The nanobody covers a largely helical surface of an actinomycete zinc finger CGNR domain-containing protein. The site runs from an acidic patch, across the target's N-terminal helix, to a stretch nearer the C-terminus that carries basic side chains.

Target sequence: MLDACYTESGVQVAVDLANTLKPVKGEDSLETVEQLRDFLDDHPPAWPARPAPRLTRTDLAEVRALRAAVRAVLERASTDAAGTAALINDGLRRARATPALRHDRERWWTEVTADTDRCAAHLAVTTLSALASVIATLGPARLGVCAGQNCRGTFVDLSRNGSKQFCTRACAHRASVAAYRSRRSPR

Starting nanobody: QVQLVESGGGLVQPGGSLRLSCAASNFPFNYYAMNWVRQPPGKGLEWVSAISVSGRKTYYADSVEGRFTIIRDNDKKMVYLQMTSLKTEDTAVYYCARVIGGKDMKEVPAIPPEGQGTQVTVSS

Co-folded model of the target and the binder:
């Protein structure tokens, strides 16, 4: 069983990675090695090596390919069970995912690590193992894409009831305002 | 058990300053972006500030921007909120919280506050 903190962090990494691409606005915040380094600095469970190796354009290309796979999992989990399982399992296999026991002064925990030094492999095991854990324990409906017409941000709903439809409160508010206005339209 | 212990609150006059501290233990602190949230008297939680895992990106609610500064120290497992130019509407119980669940950093976290909070009272 994976550690809860590791899983929570891996979910955050997966969603943040997917959302580096904003398809409605056409913005992409993962176009350079420097942007990849900034991403990894704020998601340290995905890159446990110390000191951090030098990042290359190959690393960037591989992470961008992983982003597409992670986004596909978030989009399809509730509608394509076999395809979702294949994406996750193939990604973990290619990364040579390996169970790992970790410890520090306070606790022991389990996580998944990659049996390589490739940046994309470490990101793959962190993101895909966390998404697999959410699907297996809470169900695939917890993974989604924002229902907002002008958003397509991805999310994972770890709340008790699991009824999230929008990636942010701002998107939910915009949808509520639009629905109110359409009900008030003259016939 | 995740532990977050807030401190540094108190009674202060309008225009005054306080520095809140949040001590974290029993979880991998450096996995998480962190929030400050507050609960004004008789109201629900509202988001105040956020800081990225590395500490290089900071965010503030419009009502506090320019007056509050969030800082973290990953070696000491601490988050701080430096508050200046305090107003009566800043009166609240302040909590630090982990960002979890794939949420935007700029909103109240999905789980209830894990610490007891620290009271800030701004009064003449």

All structures and binding outcomes here are computational estimates, and none has been measured. Numbering is sequential along each chain and follows no antibody scheme.

At the start, the binder's CDR1 lies over target Cys5 and Ser9, and CDR2 gathers around target Asp42. CDR3 reaches from target Glu8 across to Arg169. Each mutant is built on the working design, the best so far, and compared with it.

## Mutant 1: N26R

Per the model, binding after N26R in CDR1 moves neither up nor down. Asparagine and arginine make the same backbone hydrogen bond to target Glu106, so the side chain seems to matter little. The working design keeps Asn26.

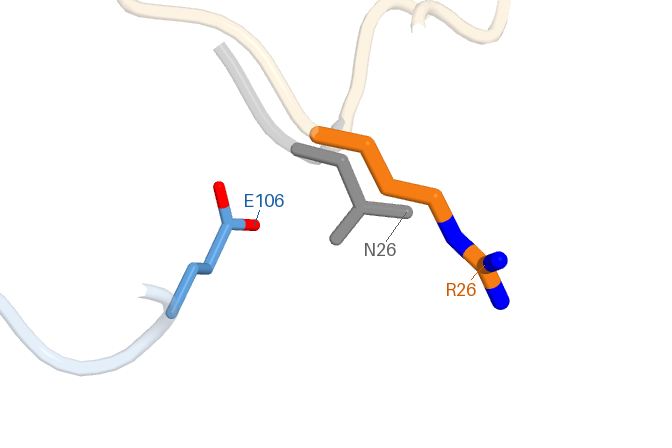
N26R beside target Glu106, with the old side chain gray, the new one orange and target residues blue. Each close-up shows one of several predicted models, with close polar atoms joined by dashes; a bond that most other predictions lack is treated as absent in the text.

## Mutant 2: A110E

With the working design as the baseline, A110E in CDR3 raises predicted affinity. Alanine has no steady contact, and glutamate only brushes target Ser159. Over in CDR2, Val53 gains a backbone hydrogen bond to target Asp42. These small changes do not clearly explain the gain, but the swap is carried forward.

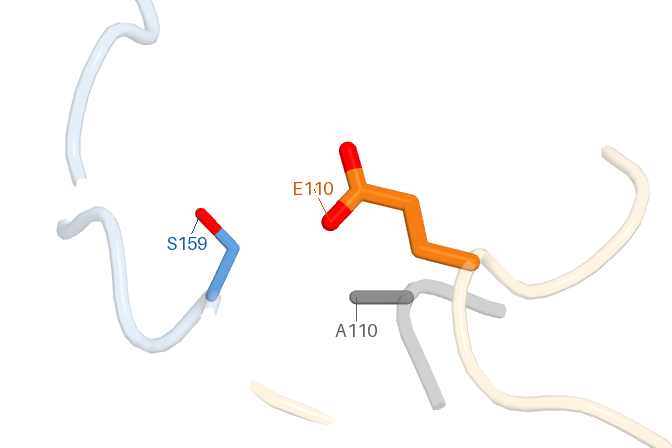
A110E with target Ser159.

## Mutant 3: G102N+E107Y

G102N+E107Y, both in CDR3, is expected to render the nanobody less potent at binding. Gly102's backbone hydrogen bond to target Gln12 gives way to glancing contact with Gln12 and Asp16. Tyr107 rests on target Arg169 and Ala170 but lacks the glutamate's hydrogen bond to the Arg169 backbone. Either lost bond could be responsible, and neither swap is kept.

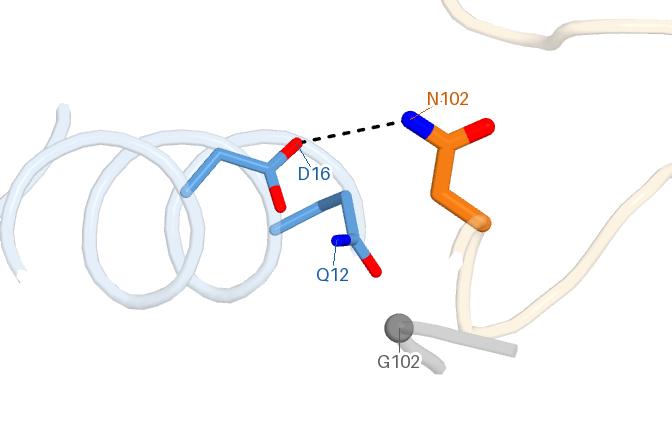
G102N near target Gln12 and Asp16, with the old binder laid onto the new pose.

## Mutant 4: K103N

Modelled engagement of the target intensifies with K103N. In CDR3, Lys103 sits close to target Lys164, one positive charge beside another. The neutral asparagine instead lies against target Cys167, and relief of that repulsion is the likely benefit. Asn103 joins Glu110 in the working design.

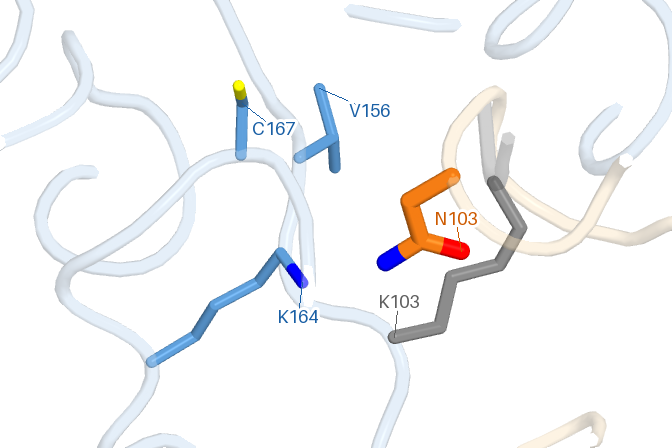
K103N with target Val156, Lys164 and Cys167.

## Mutant 5: P109A

Under P109A, predicted affinity moves sharply downward. This CDR3 proline only grazes target Arg169, and alanine has no steady contact. Its neighbours, however, lose two hydrogen bonds: Val108's backbone to target Arg169, and Glu107 to the backbone of target Ala170. A new salt bridge from Glu110 to target Arg169 does not compensate. Proline probably helps position the loop, and it stays.

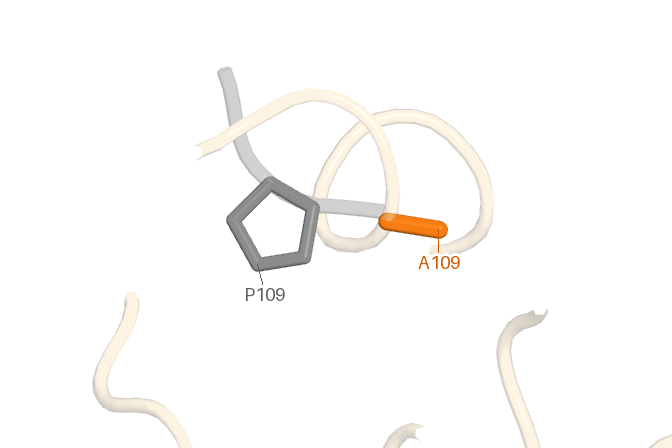
P109A, with the old binder laid onto the new pose and no target residue close enough to draw.

## Mutant 6: N30V+S54T

The model has binding moving downward after N30V+S54T. In CDR1, position 30 merely trades a faint contact with target Pro44 for one with Pro45. In CDR2, Thr54 leans on target Pro44 and gives up serine's hydrogen bonds to target Asp42, as do the binder's Ser52 and Val53. The added methyl group may disturb this tight polar cluster, though the swaps are not tested apart. Both are dropped.

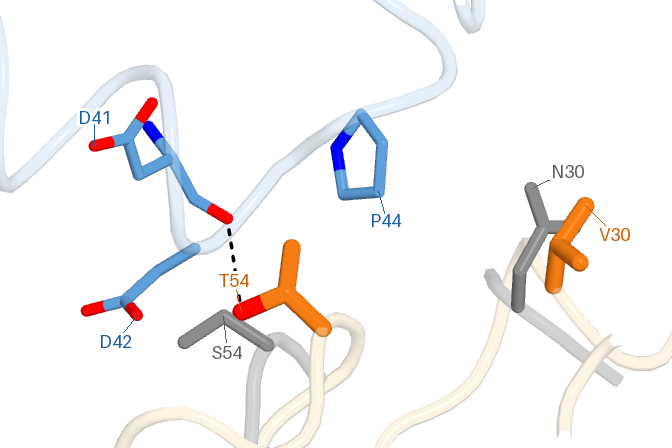
S54T and N30V with target Asp41, Asp42 and Pro44.

## Mutant 7: P109D

Against the working design, P109D lowers computed affinity. Aspartate turns proline's light touch on target Arg169 into a salt bridge, yet the binder's Glu107 and Val108 lose the same hydrogen bonds as with alanine. The charge pair is apparently worth less than a well-seated loop, so Pro109 remains.

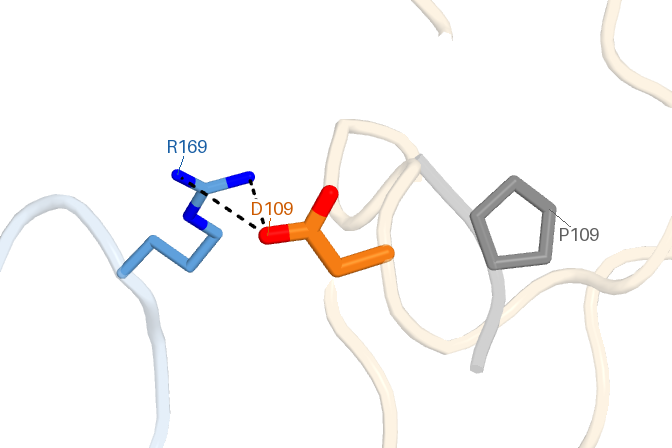
P109D with target Arg169, the old binder laid onto the new pose.

## Mutant 8: V108Y

V108Y is predicted to leave the nanobody about equally potent at binding. This CDR3 position keeps its backbone hydrogen bond to target Arg169, and the ring adds packing on that residue to no evident benefit. The main chain appears to do the work here, and Val108 stays.

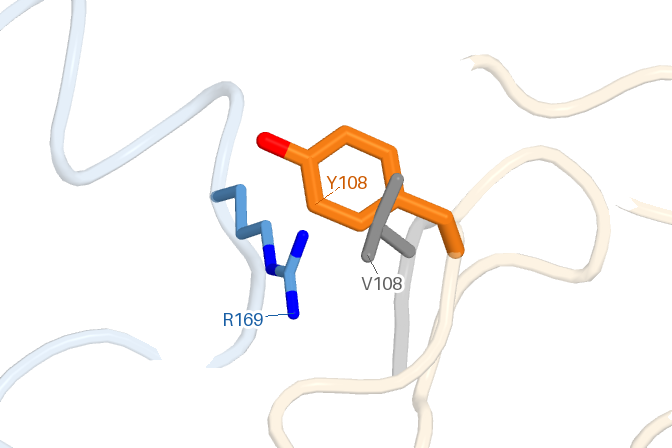
V108Y with target Arg169.

## Mutant 9: G55S

Computed engagement by the G55S mutant persists essentially unchanged. Gly55, in CDR2, just skims target Asp42, and serine makes no steady contact, so there is little to gain or lose. The working design retains glycine.

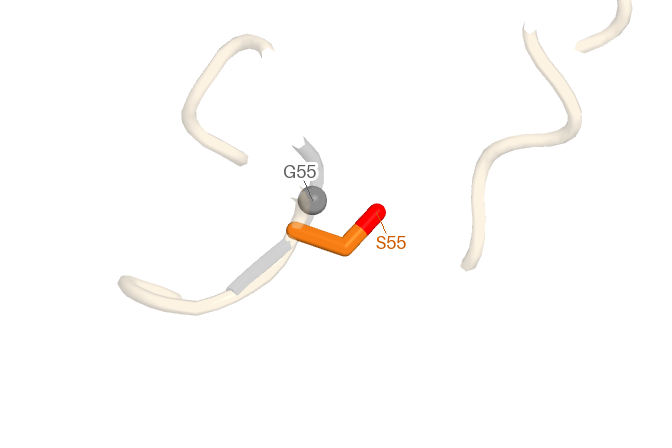
G55S, with no target residue near enough to draw.

## Mutant 10: Y31R+P109N

Under Y31R+P109N, modelled affinity hardly moves. Tyr31 in CDR1 lies against target Cys5, Ser9 and Pro45, whereas arginine keeps only Ser9. Asn109 has no steady contact, and Glu107 loses its bond to target Ala170.

Val108's backbone bond to target Arg169 survives this time, which may be why this mutant fares better than P109A or P109D. The two swaps could also offset each other. Neither is adopted.

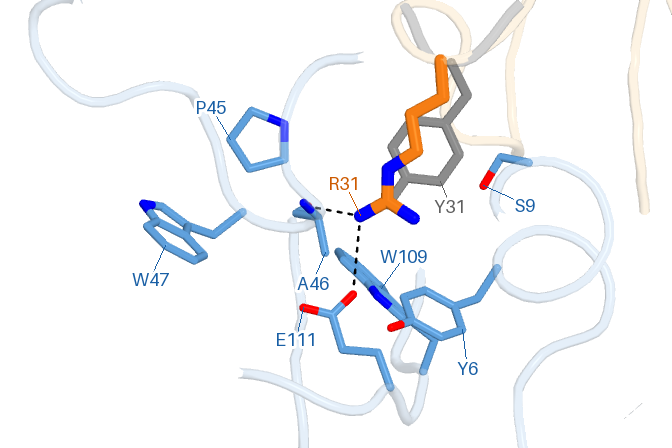
Y31R with target Tyr6, Ser9, Pro45, Ala46, Trp47, Trp109 and Glu111.

## Mutant 11: N103F+E107W

Per the model, binding falls steeply after N103F+E107W. Phe103 gives up asparagine's packing on target Cys167 and only brushes Val15, Asp16 and Asn19. Trp107 lies on target Arg169 and Ala170 without the hydrogen bonds that glutamate makes to their backbone. Aromatic bulk seems a poor substitute for these polar CDR3 residues, although the loss cannot be assigned to one swap. Both are discarded.

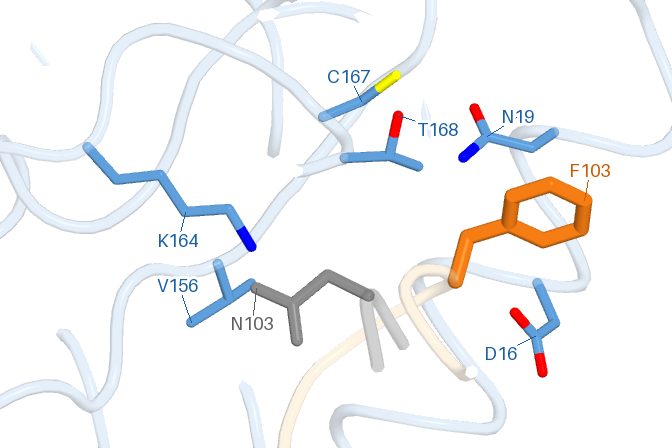
N103F with target Asp16, Asn19, Val156, Lys164, Cys167 and Thr168.

## Mutant 12: R98L

Relative to the working design, R98L greatly lowers predicted affinity. Arg98, at the base of CDR3, forms a salt bridge with target Glu8. Leucine, shorter and uncharged, finds no steady partner, and Val53 also loses its backbone bond to target Asp42. The salt bridge looks like an anchor of the interface, and Arg98 is retained.

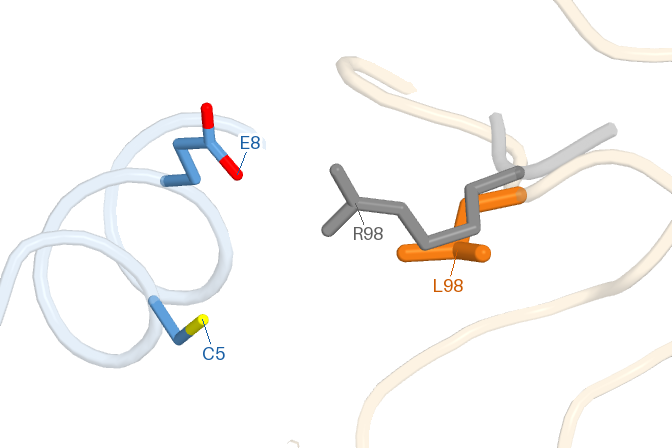
R98L with target Cys5 and Glu8.

## Mutant 13: Y31E

Y31E is expected to render the nanobody far less potent at binding. Tyrosine rests on target Cys5, Ser9 and Pro45, but the mutant cannot be placed reliably, so its contacts are unknown. Since arginine is tolerated here alongside P109N, a negative charge near acidic target residues such as Glu111 is a plausible cause. Tyr31 stays.

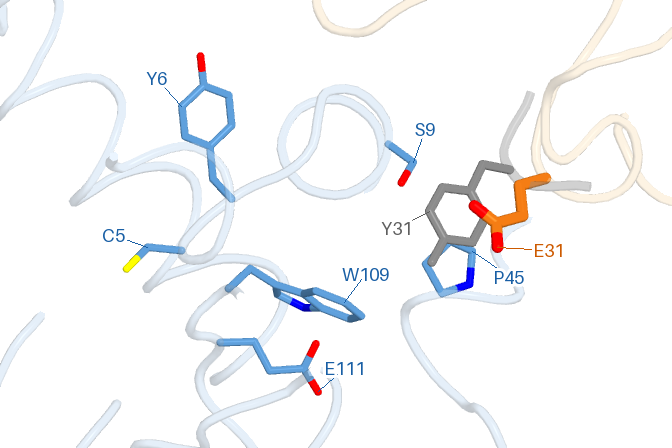
Y31E with target Cys5, Tyr6, Ser9, Pro45, Trp109 and Glu111.

## Mutant 14: F27Y+Y32F

Predicted engagement intensifies with F27Y+Y32F, both in CDR1. Tyr32 touches target Cys5 and hydrogen-bonds to Glu8. Without the hydroxyl, Phe32 settles against target Cys5, Glu8 and Ser9. Position 27 remains peripheral, while Asn26 gains a backbone hydrogen bond to target Arg107 and Tyr31 comes off target Cys5.

Broader ring packing on the helix may outweigh the lost bond, but neither swap can be credited alone. Both enter the working design.

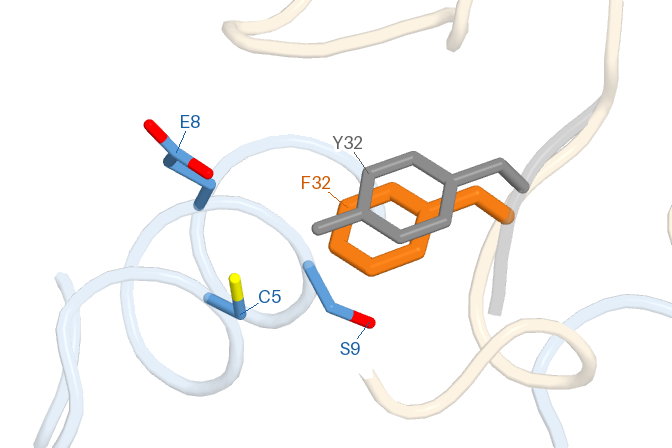
Y32F with target Cys5, Glu8 and Ser9.

## Mutant 15: E110D

Under E110D, computed affinity stays about level. In the working design, Glu110 now forms a salt bridge with target Lys164 while sitting near the like-charged target Asp157. The shorter aspartate avoids Asp157 and pairs with both target Lys164 and Arg169. The contacts look better, so they do not explain the tie. Glu110 is kept.

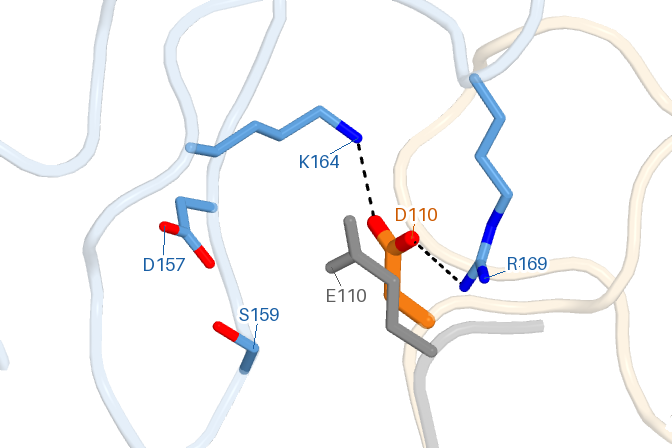
E110D with target Asp157, Ser159, Lys164 and Arg169.

## Mutant 16: R56G+G101Y

In the model, binding moves far downward after R56G+G101Y. Glycine at 56 removes CDR2's salt bridge and packing with target Asp41. In CDR3, where Gly101 only skims the surface, tyrosine presses against target Glu8, Val11, Gln12, Val15, Val156 and Leu158 and adds hydrogen bonds.

Elsewhere, Asn26 loses target Arg107, Phe32 loses target Ser9, and Ser52 loses its bond to target Asp42. The ring may be wedging the binder out of position, the missing salt bridge may be costly, or both. Neither swap is kept.

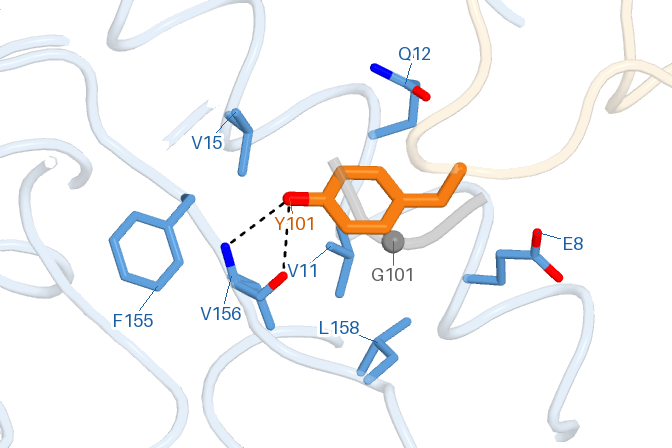
G101Y with target Glu8, Val11, Gln12, Val15, Phe155, Val156 and Leu158.

## Mutant 17: N103W+E107Q

With the working design as the baseline, N103W+E107Q sharply lowers predicted affinity. Asn103 by now only grazes target Gln12 and Lys164, and tryptophan adds packing on Lys164 and Thr168. Gln107, though similar in size to glutamate, loses the hydrogen bonds to the backbone of target Arg169 and Ala170. That suggests the backbone prefers a carboxylate, although the bulky tryptophan may share the blame. Both swaps are dropped.

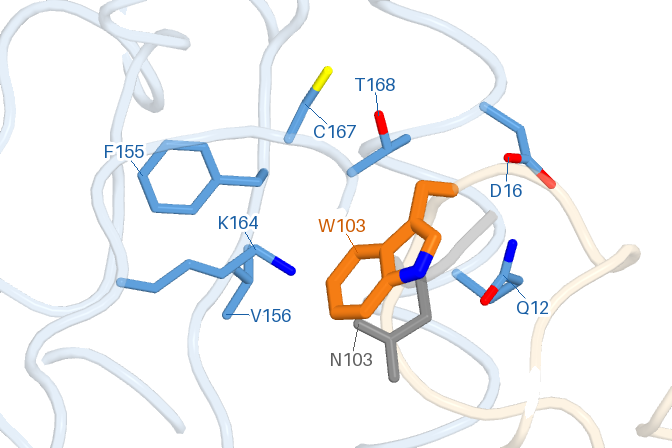
N103W with target Gln12, Asp16, Phe155, Val156, Lys164, Cys167 and Thr168.

## The final design and what the target wants

The best design overall is mutant 14, which carries F27Y+Y32F+K103N+A110E. It is predicted to bind far better than the start, and its interface is modelled with confidence.

Final nanobody: QVQLVESGGGLVQPGGSLRLSCAASNYPFNYFAMNWVRQPPGKGLEWVSAISVSGRKTYYADSVEGRFTIIRDNDKKMVYLQMTSLKTEDTAVYYCARVIGGNDMKEVPEIPPEGQGTQVTVSS

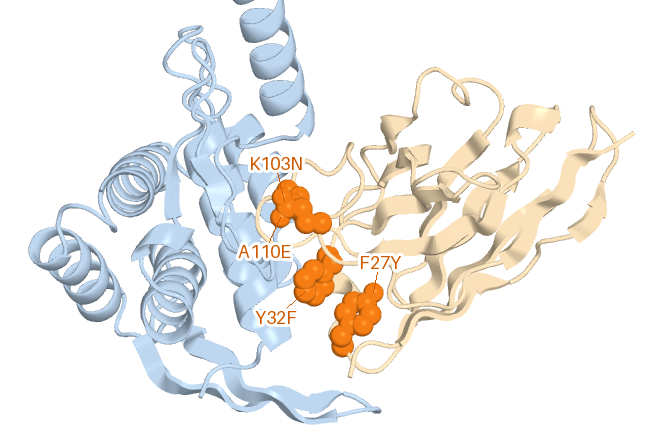
The whole final complex, with the target pale blue, the binder pale orange and the side chains that differ from the start as orange spheres.

On the target's N-terminal helix, the predictions favor binder Arg98 paired with target Glu8, and aromatic rings at binder positions 31 and 32, with Phe32 accompanied by Tyr27. At the acidic patch they favor small hydrogen-bond donors and positive charges: the binder's Ser52, Ser54 and Lys57 around target Asp42, and Arg56 on target Asp41.

In CDR3, they favor a modest, neutral side chain at 103 and an acidic one at 110, both near target Lys164. They also favor Glu107 against the backbone of target Arg169 and Ala170, though it is only ever replaced in double mutants. Pro109 appears to support the neighbouring backbone bond from Val108 to target Arg169.

The predictions argue against lysine at binder position 103, glutamate at 31, and alanine or aspartate at 109. They also discourage large rings in CDR3 that add packing at the expense of existing hydrogen bonds.